The target is an SCP2 domain-containing protein from an Alphaproteobacteria bacterium. Its site combines a largely hydrophobic helical patch with strands and loops that offer backbone groups and charged side chains.

Target sequence: MSDANTPNSLLAAAQKTFTEPFGGAITLLVEGGSDKAIRIDGRKTPPVVSAANAGGKADCIWRAAPDILLRAISGERGFESVYVSGQLSICGDMSVVARLNLKQAK

The binder, an antibody Fv, starts as: VH: EVQLVQSGAEVKKPGESLKISCKGSGYTFTRYFIGWVRQMPGKGLEWMGIIYPGDSNTRYSPSFQGQVTISADKSISTAYLQWSSLKASDTAMYYCARESDPGSEFAFWGQGTLVTVSS VL: DIVMTQSPDSLAVSLGERATINCKSSQSLYHSKLGLNLLAWYQQKPGQPPKLLIYWASKRESGVPDRFSGSGSGTDFTLTISSLQAEDVAVYYCQQILELPSTFGQGTKVEIK

All structures and changes in binding described here are computed, and none has been measured. Numbering is sequential along each chain, with no antibody scheme applied. Each mutant is built on and compared with the current lead, the best design so far.

## Heavy-chain 57

Heavy-chain N57 rests against target K57 and hydrogen-bonds to the backbone of target A58. Can you tell me whether N to H at position 57 improves or worsens binding?

It improves predicted binding, and this mutant becomes the current lead. Histidine keeps the K57 contact but lacks the hydrogen bond, while light-chain K33 gains contact with target A98. These contacts do not clearly explain the gain.

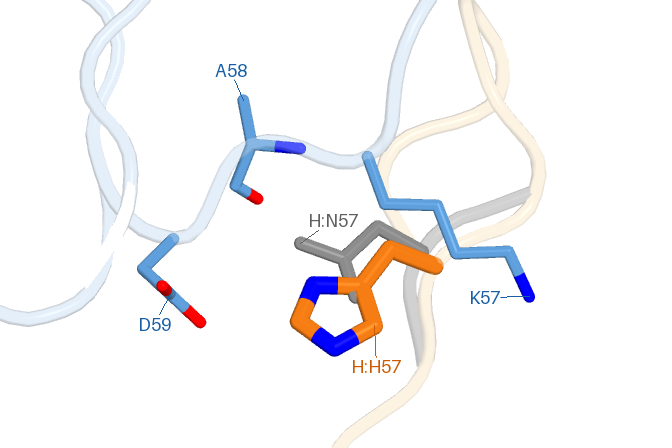
Heavy-chain N to H at position 57, with the old binder overlaid on the new pose, the old side chain gray, the new orange, and target K57, A58 and D59 blue. In every panel, a dashed line is a polar contact in that particular model; some don't hold up in repeat predictions, and the text doesn't count them.

## Heavy-chain 59 and light-chain 36

In the current lead, heavy-chain R59 forms a salt bridge with target D93, and light-chain L36 lies against target Y83 and V84. Is it worth combining R to H at heavy-chain position 59 with L to G at light-chain position 36?

Probably not; binding is predicted to fall sharply. Histidine hydrogen-bonds to target D59 but makes no salt bridge, glycine has no stable contact, and heavy-chain P102 loses its backbone hydrogen bonds. Lost charge pairing and a looser loop could both contribute.

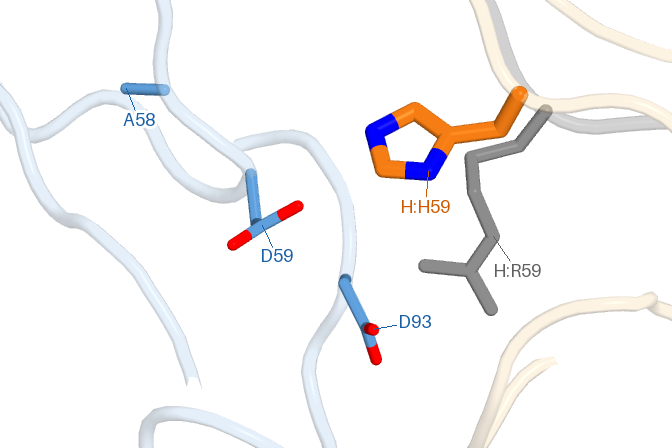
Heavy-chain R to H at position 59, with target A58, D59 and D93.

## Heavy-chain 32 and 33

Heavy-chain Y32 touches target R63, and heavy-chain F33 covers target I61, C91 and G92. Would Y to Q at position 32 with F to S at position 33 disrupt binding?

Yes, modelled binding is badly disrupted. Glutamine only grazes R63 and serine only grazes C91, while hydrogen bonds to the target backbone at A58 and G92 disappear. Removing both rings probably leaves this surface poorly covered.

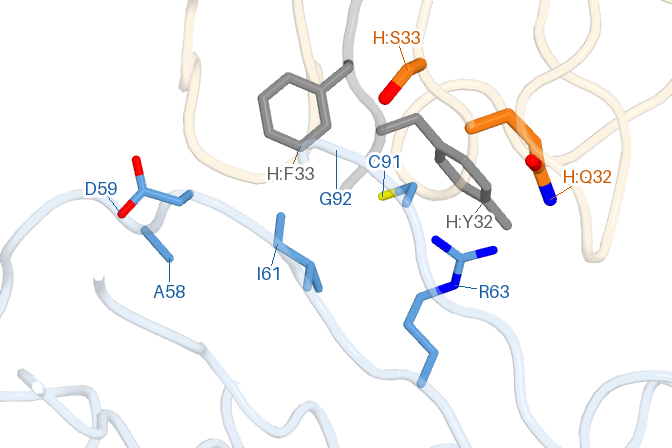
Heavy-chain Y to Q at position 32 and F to S at position 33, with target I61, R63, C91 and G92.

## Heavy-chain 102 and light-chain 36

The backbone of heavy-chain P102 hydrogen-bonds to target S89 and I90, and light-chain L36 contacts target Y83 and V84. Does P to S at heavy-chain position 102, with L to A at light-chain position 36, raise, lower or preserve binding?

It roughly preserves predicted binding, so the lead stays. Serine keeps the backbone bond to I90, which needs no proline ring. Alanine makes no lasting contact, suggesting that the leucine's packing is dispensable in this pairing.

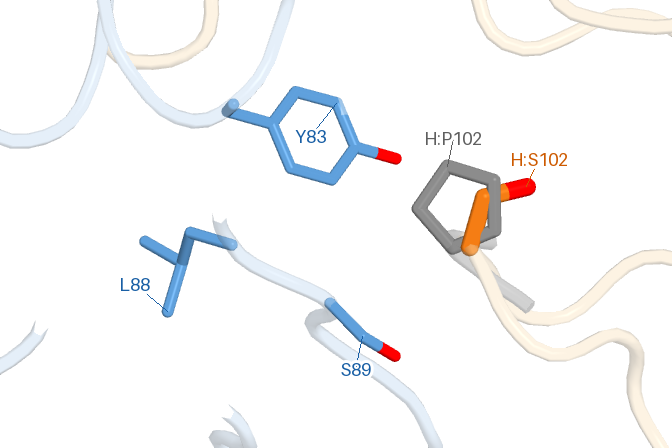
Heavy-chain P to S at position 102, with target Y83, L88 and S89.

## Light-chain 38

Light-chain L38 sits against target M94. Does L to G at position 38 reduce binding?

Yes, a large reduction is predicted. Glycine loses the contact, and although light-chain W56 now touches M94, light-chain H31 loses its hydrogen bond to target A98. The leucine probably both buries the methionine and supports the surrounding loop.

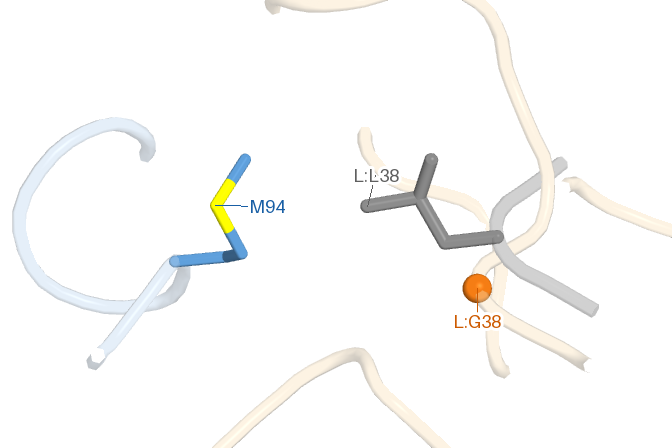
Light-chain L to G at position 38, with target M94.

## Heavy-chain 103

Heavy-chain G103 only brushes target Y83, I90 and C91. Does G to N at position 103 improve or worsen binding?

Neither; the prediction looks neutral, and the substitution is not kept. Asparagine adds a hydrogen bond to Y83, which may merely repay the cost of taking its amide out of water.

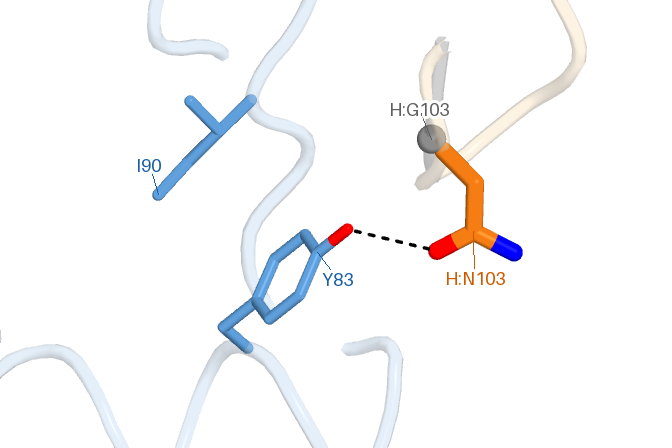
Heavy-chain G to N at position 103, with target Y83 and I90.

## Light-chain 36

Light-chain L36 leans on target Y83 and V84. Is L to F at position 36 worth making?

Probably not; binding is expected to weaken. Phenylalanine touches the same residues, so the contacts give no clear reason. Its larger, rigid ring may fit less comfortably.

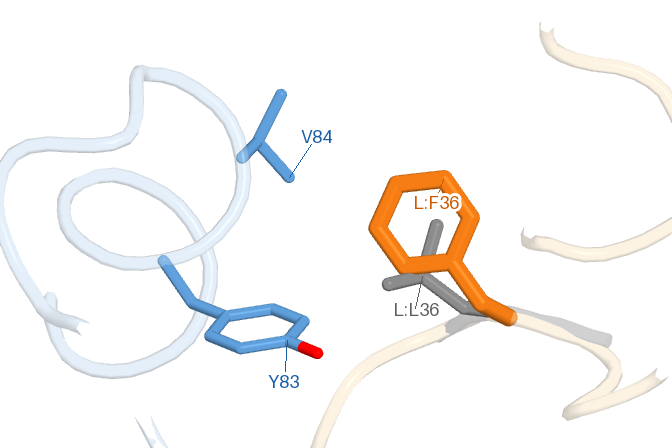
Light-chain L to F at position 36, with target Y83 and V84.

## Glutamine at heavy-chain 31

Heavy-chain R31 contacts target L29, and its backbone hydrogen-bonds to target R63. Would R to Q at position 31 disrupt binding?

No, modelled binding looks undisturbed, and the lead is unchanged. Glutamine keeps both interactions, and heavy-chain Y32 gains a hydrogen bond to R63. A positive charge seems optional here.

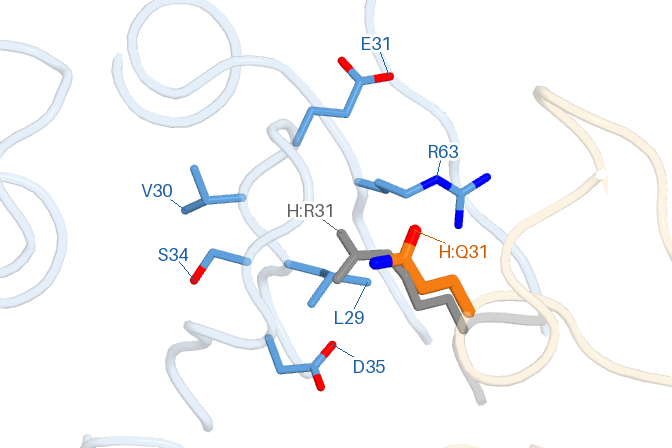
Heavy-chain R to Q at position 31, with target L29, E31, D35 and R63.

## Glutamate at heavy-chain 31

Starting again from heavy-chain R31, in contact with target L29 and R63, does R to E at position 31 raise, lower or preserve binding?

It lowers predicted binding. The backbone bond to R63 survives, but the L29 contact goes. Since neutral glutamine is tolerated, a plausible cause is repulsion from target E31, the arginine's salt-bridge partner in the starting design.

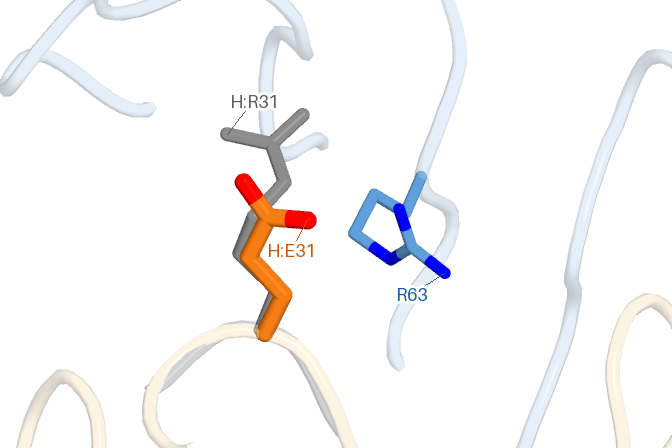
Heavy-chain R to E at position 31, with target R63 and the old binder overlaid on the new pose.

## Heavy-chain 101

Heavy-chain D101 forms a salt bridge with target R63 and a hydrogen bond with target S89, while lying near the like-charged target E31. Does D to N at position 101 reduce binding?

No, computed binding holds, though the mutant does not replace the lead. Asparagine keeps the S89 bond. Removing the charge ends both an attraction and a repulsion, which may cancel.

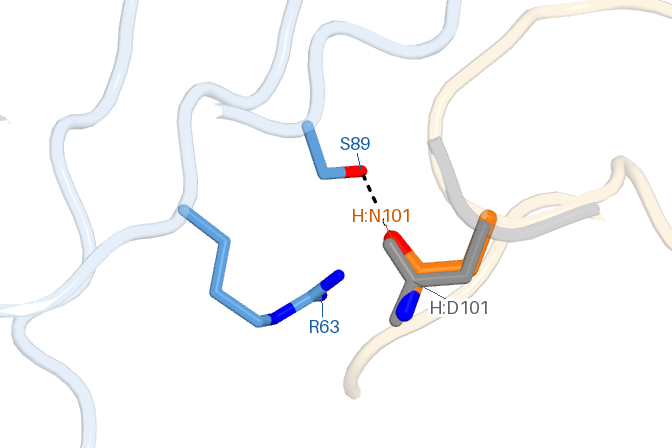
Heavy-chain D to N at position 101, with target R63 and S89.

## Heavy-chain 57 and 102

Heavy-chain H57 touches target K57, and heavy-chain P102 bonds through its backbone to target S89 and I90. Can you tell me whether H to S at position 57 with P to S at position 102 improves or worsens binding?

Neither; predicted binding is about the same, and the lead stands. Heavy-chain S57 keeps the K57 contact and hydrogen-bonds to target A58, while the backbone of heavy-chain S102 switches to target Y83. Heavy-chain D101 loses its salt bridge, so gains and losses may balance.

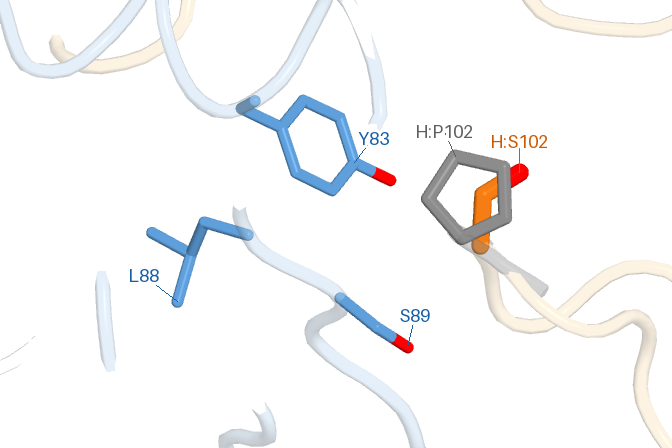
Heavy-chain P to S at position 102, with target Y83, L88 and S89.

## Heavy-chain 102 and light-chain 100

Heavy-chain P102 engages target S89 and I90, and light-chain L100 touches target D93. Is it worth pairing P to S at heavy-chain position 102 with L to Y at light-chain position 100?

Probably, yes. A gain in binding is predicted, and both substitutions enter the current lead. Tyrosine covers target G92 and D93, and its backbone hydrogen-bonds to D93. The backbones of heavy-chain D101, S102 and G103 bond to target S89, Y83 and I90, respectively. Serine's earlier neutral pairings point toward tyrosine as the source of the gain, but neither is tested alone.

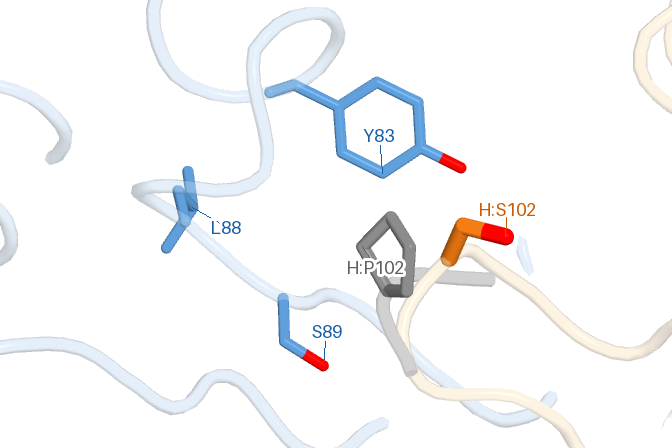
Heavy-chain P to S at position 102, with target Y83, L88 and S89.

## Heavy-chain 55

Heavy-chain D55 nestles against target G56 and K57 and hydrogen-bonds to the backbone of target A58. Would D to R at position 55 disrupt binding?

Yes, severe disruption is predicted. Arginine trades these contacts for a salt bridge with target D67, and heavy-chain bonds to target R63 and I90 also vanish. A short hydrogen-bond acceptor probably suits this loop far better than a long, positive donor.

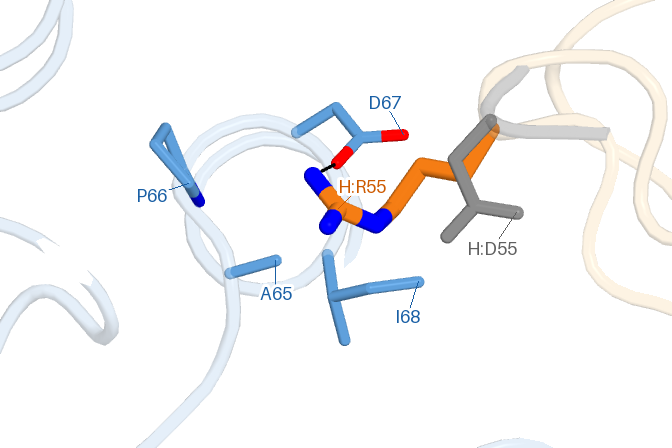
Heavy-chain D to R at position 55, with target A65, P66, D67 and I68 and the old binder overlaid on the new pose.

## Heavy-chain 33 and light-chain 97

Heavy-chain F33 covers target I61, C91 and G92, while light-chain I97 skims target M94. Does F to M at heavy-chain position 33, with I to G at light-chain position 97, raise, lower or preserve binding?

It raises predicted binding, and both substitutions are carried forward. Methionine retains I61 and G92, and glycine still only skims M94. Heavy-chain Y52 gains contact with target A58, and heavy-chain D101 adds a hydrogen bond to target S89. Slimmer side chains may let their neighbours settle, though neither substitution can be credited alone.

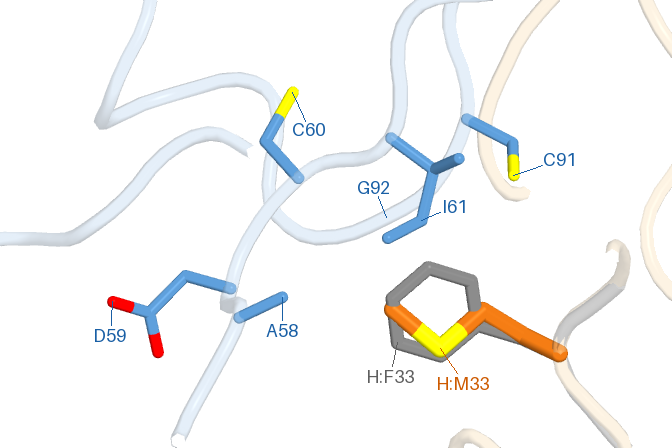
Heavy-chain F to M at position 33, with target A58, I61, C91 and G92.

## Heavy-chain 57 and light-chain 100

Heavy-chain H57 lies against target K57 and A58, and light-chain Y100 against target G92 and D93. Does H to M at heavy-chain position 57, with Y to R at light-chain position 100, reduce binding?

Yes, modelled binding drops steeply. Both replacements touch the same residues, but the backbone bond to D93 is lost, heavy-chain D55 loses a hydrogen bond to K57, and heavy-chain R59 approaches target R43. Lost hydrogen bonds and charge repulsion may share the blame.

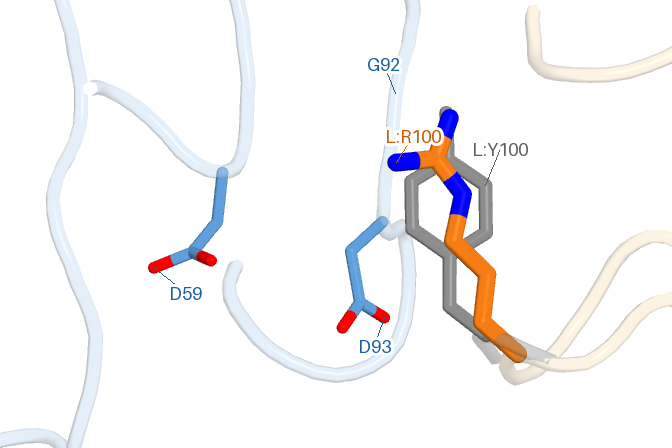
Light-chain Y to R at position 100, with target D59, G92 and D93.

## Heavy-chain 52 and 104

Heavy-chain Y52 spans target A58 and I61, and heavy-chain S104 scarcely reaches target G92. Does Y to H at position 52 with S to Y at position 104 improve or worsen binding?

It worsens predicted binding. Histidine keeps only I61, the new tyrosine finds no stable partner, and heavy-chain R59 loses its salt bridge with target D59. The pair seems to give up useful packing while adding unproductive bulk.

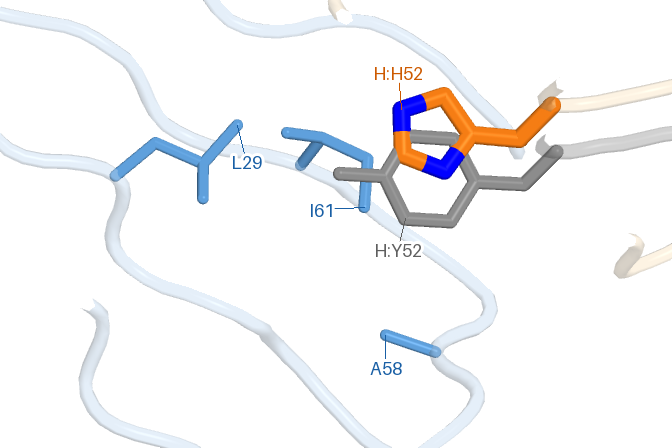
Heavy-chain Y to H at position 52, with target L29, A58 and I61.

## The resulting design

Which design comes out best?

It is the lead carrying heavy-chain F to M at position 33, N to H at position 57 and P to S at position 102, plus light-chain I to G at position 97 and L to Y at position 100. It is predicted to bind far better than the start, with a confidently modelled interface.

Final sequence: VH: EVQLVQSGAEVKKPGESLKISCKGSGYTFTRYMIGWVRQMPGKGLEWMGIIYPGDSHTRYSPSFQGQVTISADKSISTAYLQWSSLKASDTAMYYCARESDSGSEFAFWGQGTLVTVSS VL: DIVMTQSPDSLAVSLGERATINCKSSQSLYHSKLGLNLLAWYQQKPGQPPKLLIYWASKRESGVPDRFSGSGSGTDFTLTISSLQAEDVAVYYCQQGLEYPSTFGQGTKVEIK

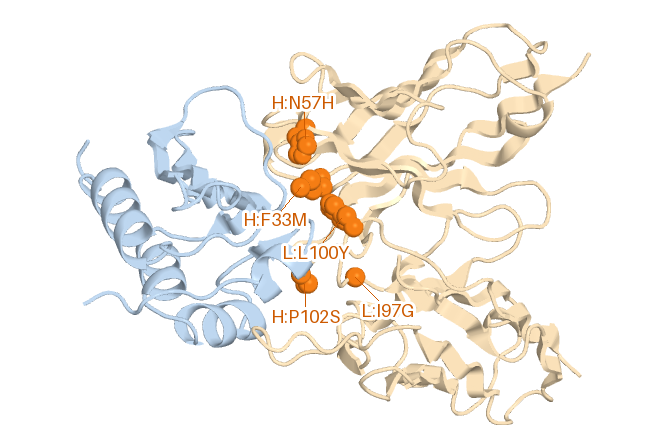
The whole final complex, with the target pale blue, the binder pale orange and the substituted side chains as orange spheres.

What does this target want from a binder?

On the helical patch, the predictions favor hydrophobic cover, notably light-chain L38 on target M94. Light-chain H31, K33, L34 and W56 also contact this patch, though none is varied. Light-chain position 36 fares better with leucine than phenylalanine.

Along the strands and loops, they favor a short acceptor at heavy-chain D55, a positive charge at heavy-chain R59, and hydrophobic or aromatic side chains at heavy-chain positions 33 and 52 around target I61. They also favor heavy-chain H57, light-chain Y100 over target G92 and D93, and backbone hydrogen bonds from heavy-chain positions 101 to 103. Several of these preferences rest on paired substitutions and are less certain.

The predictions argue against reversing the charge at heavy-chain position 31 or 55, cutting light-chain L38 to glycine, or replacing both heavy-chain rings at positions 32 and 33 with polar side chains. A new hydrogen bond or salt bridge does not by itself secure a predicted gain, especially when existing contacts are given up to make it.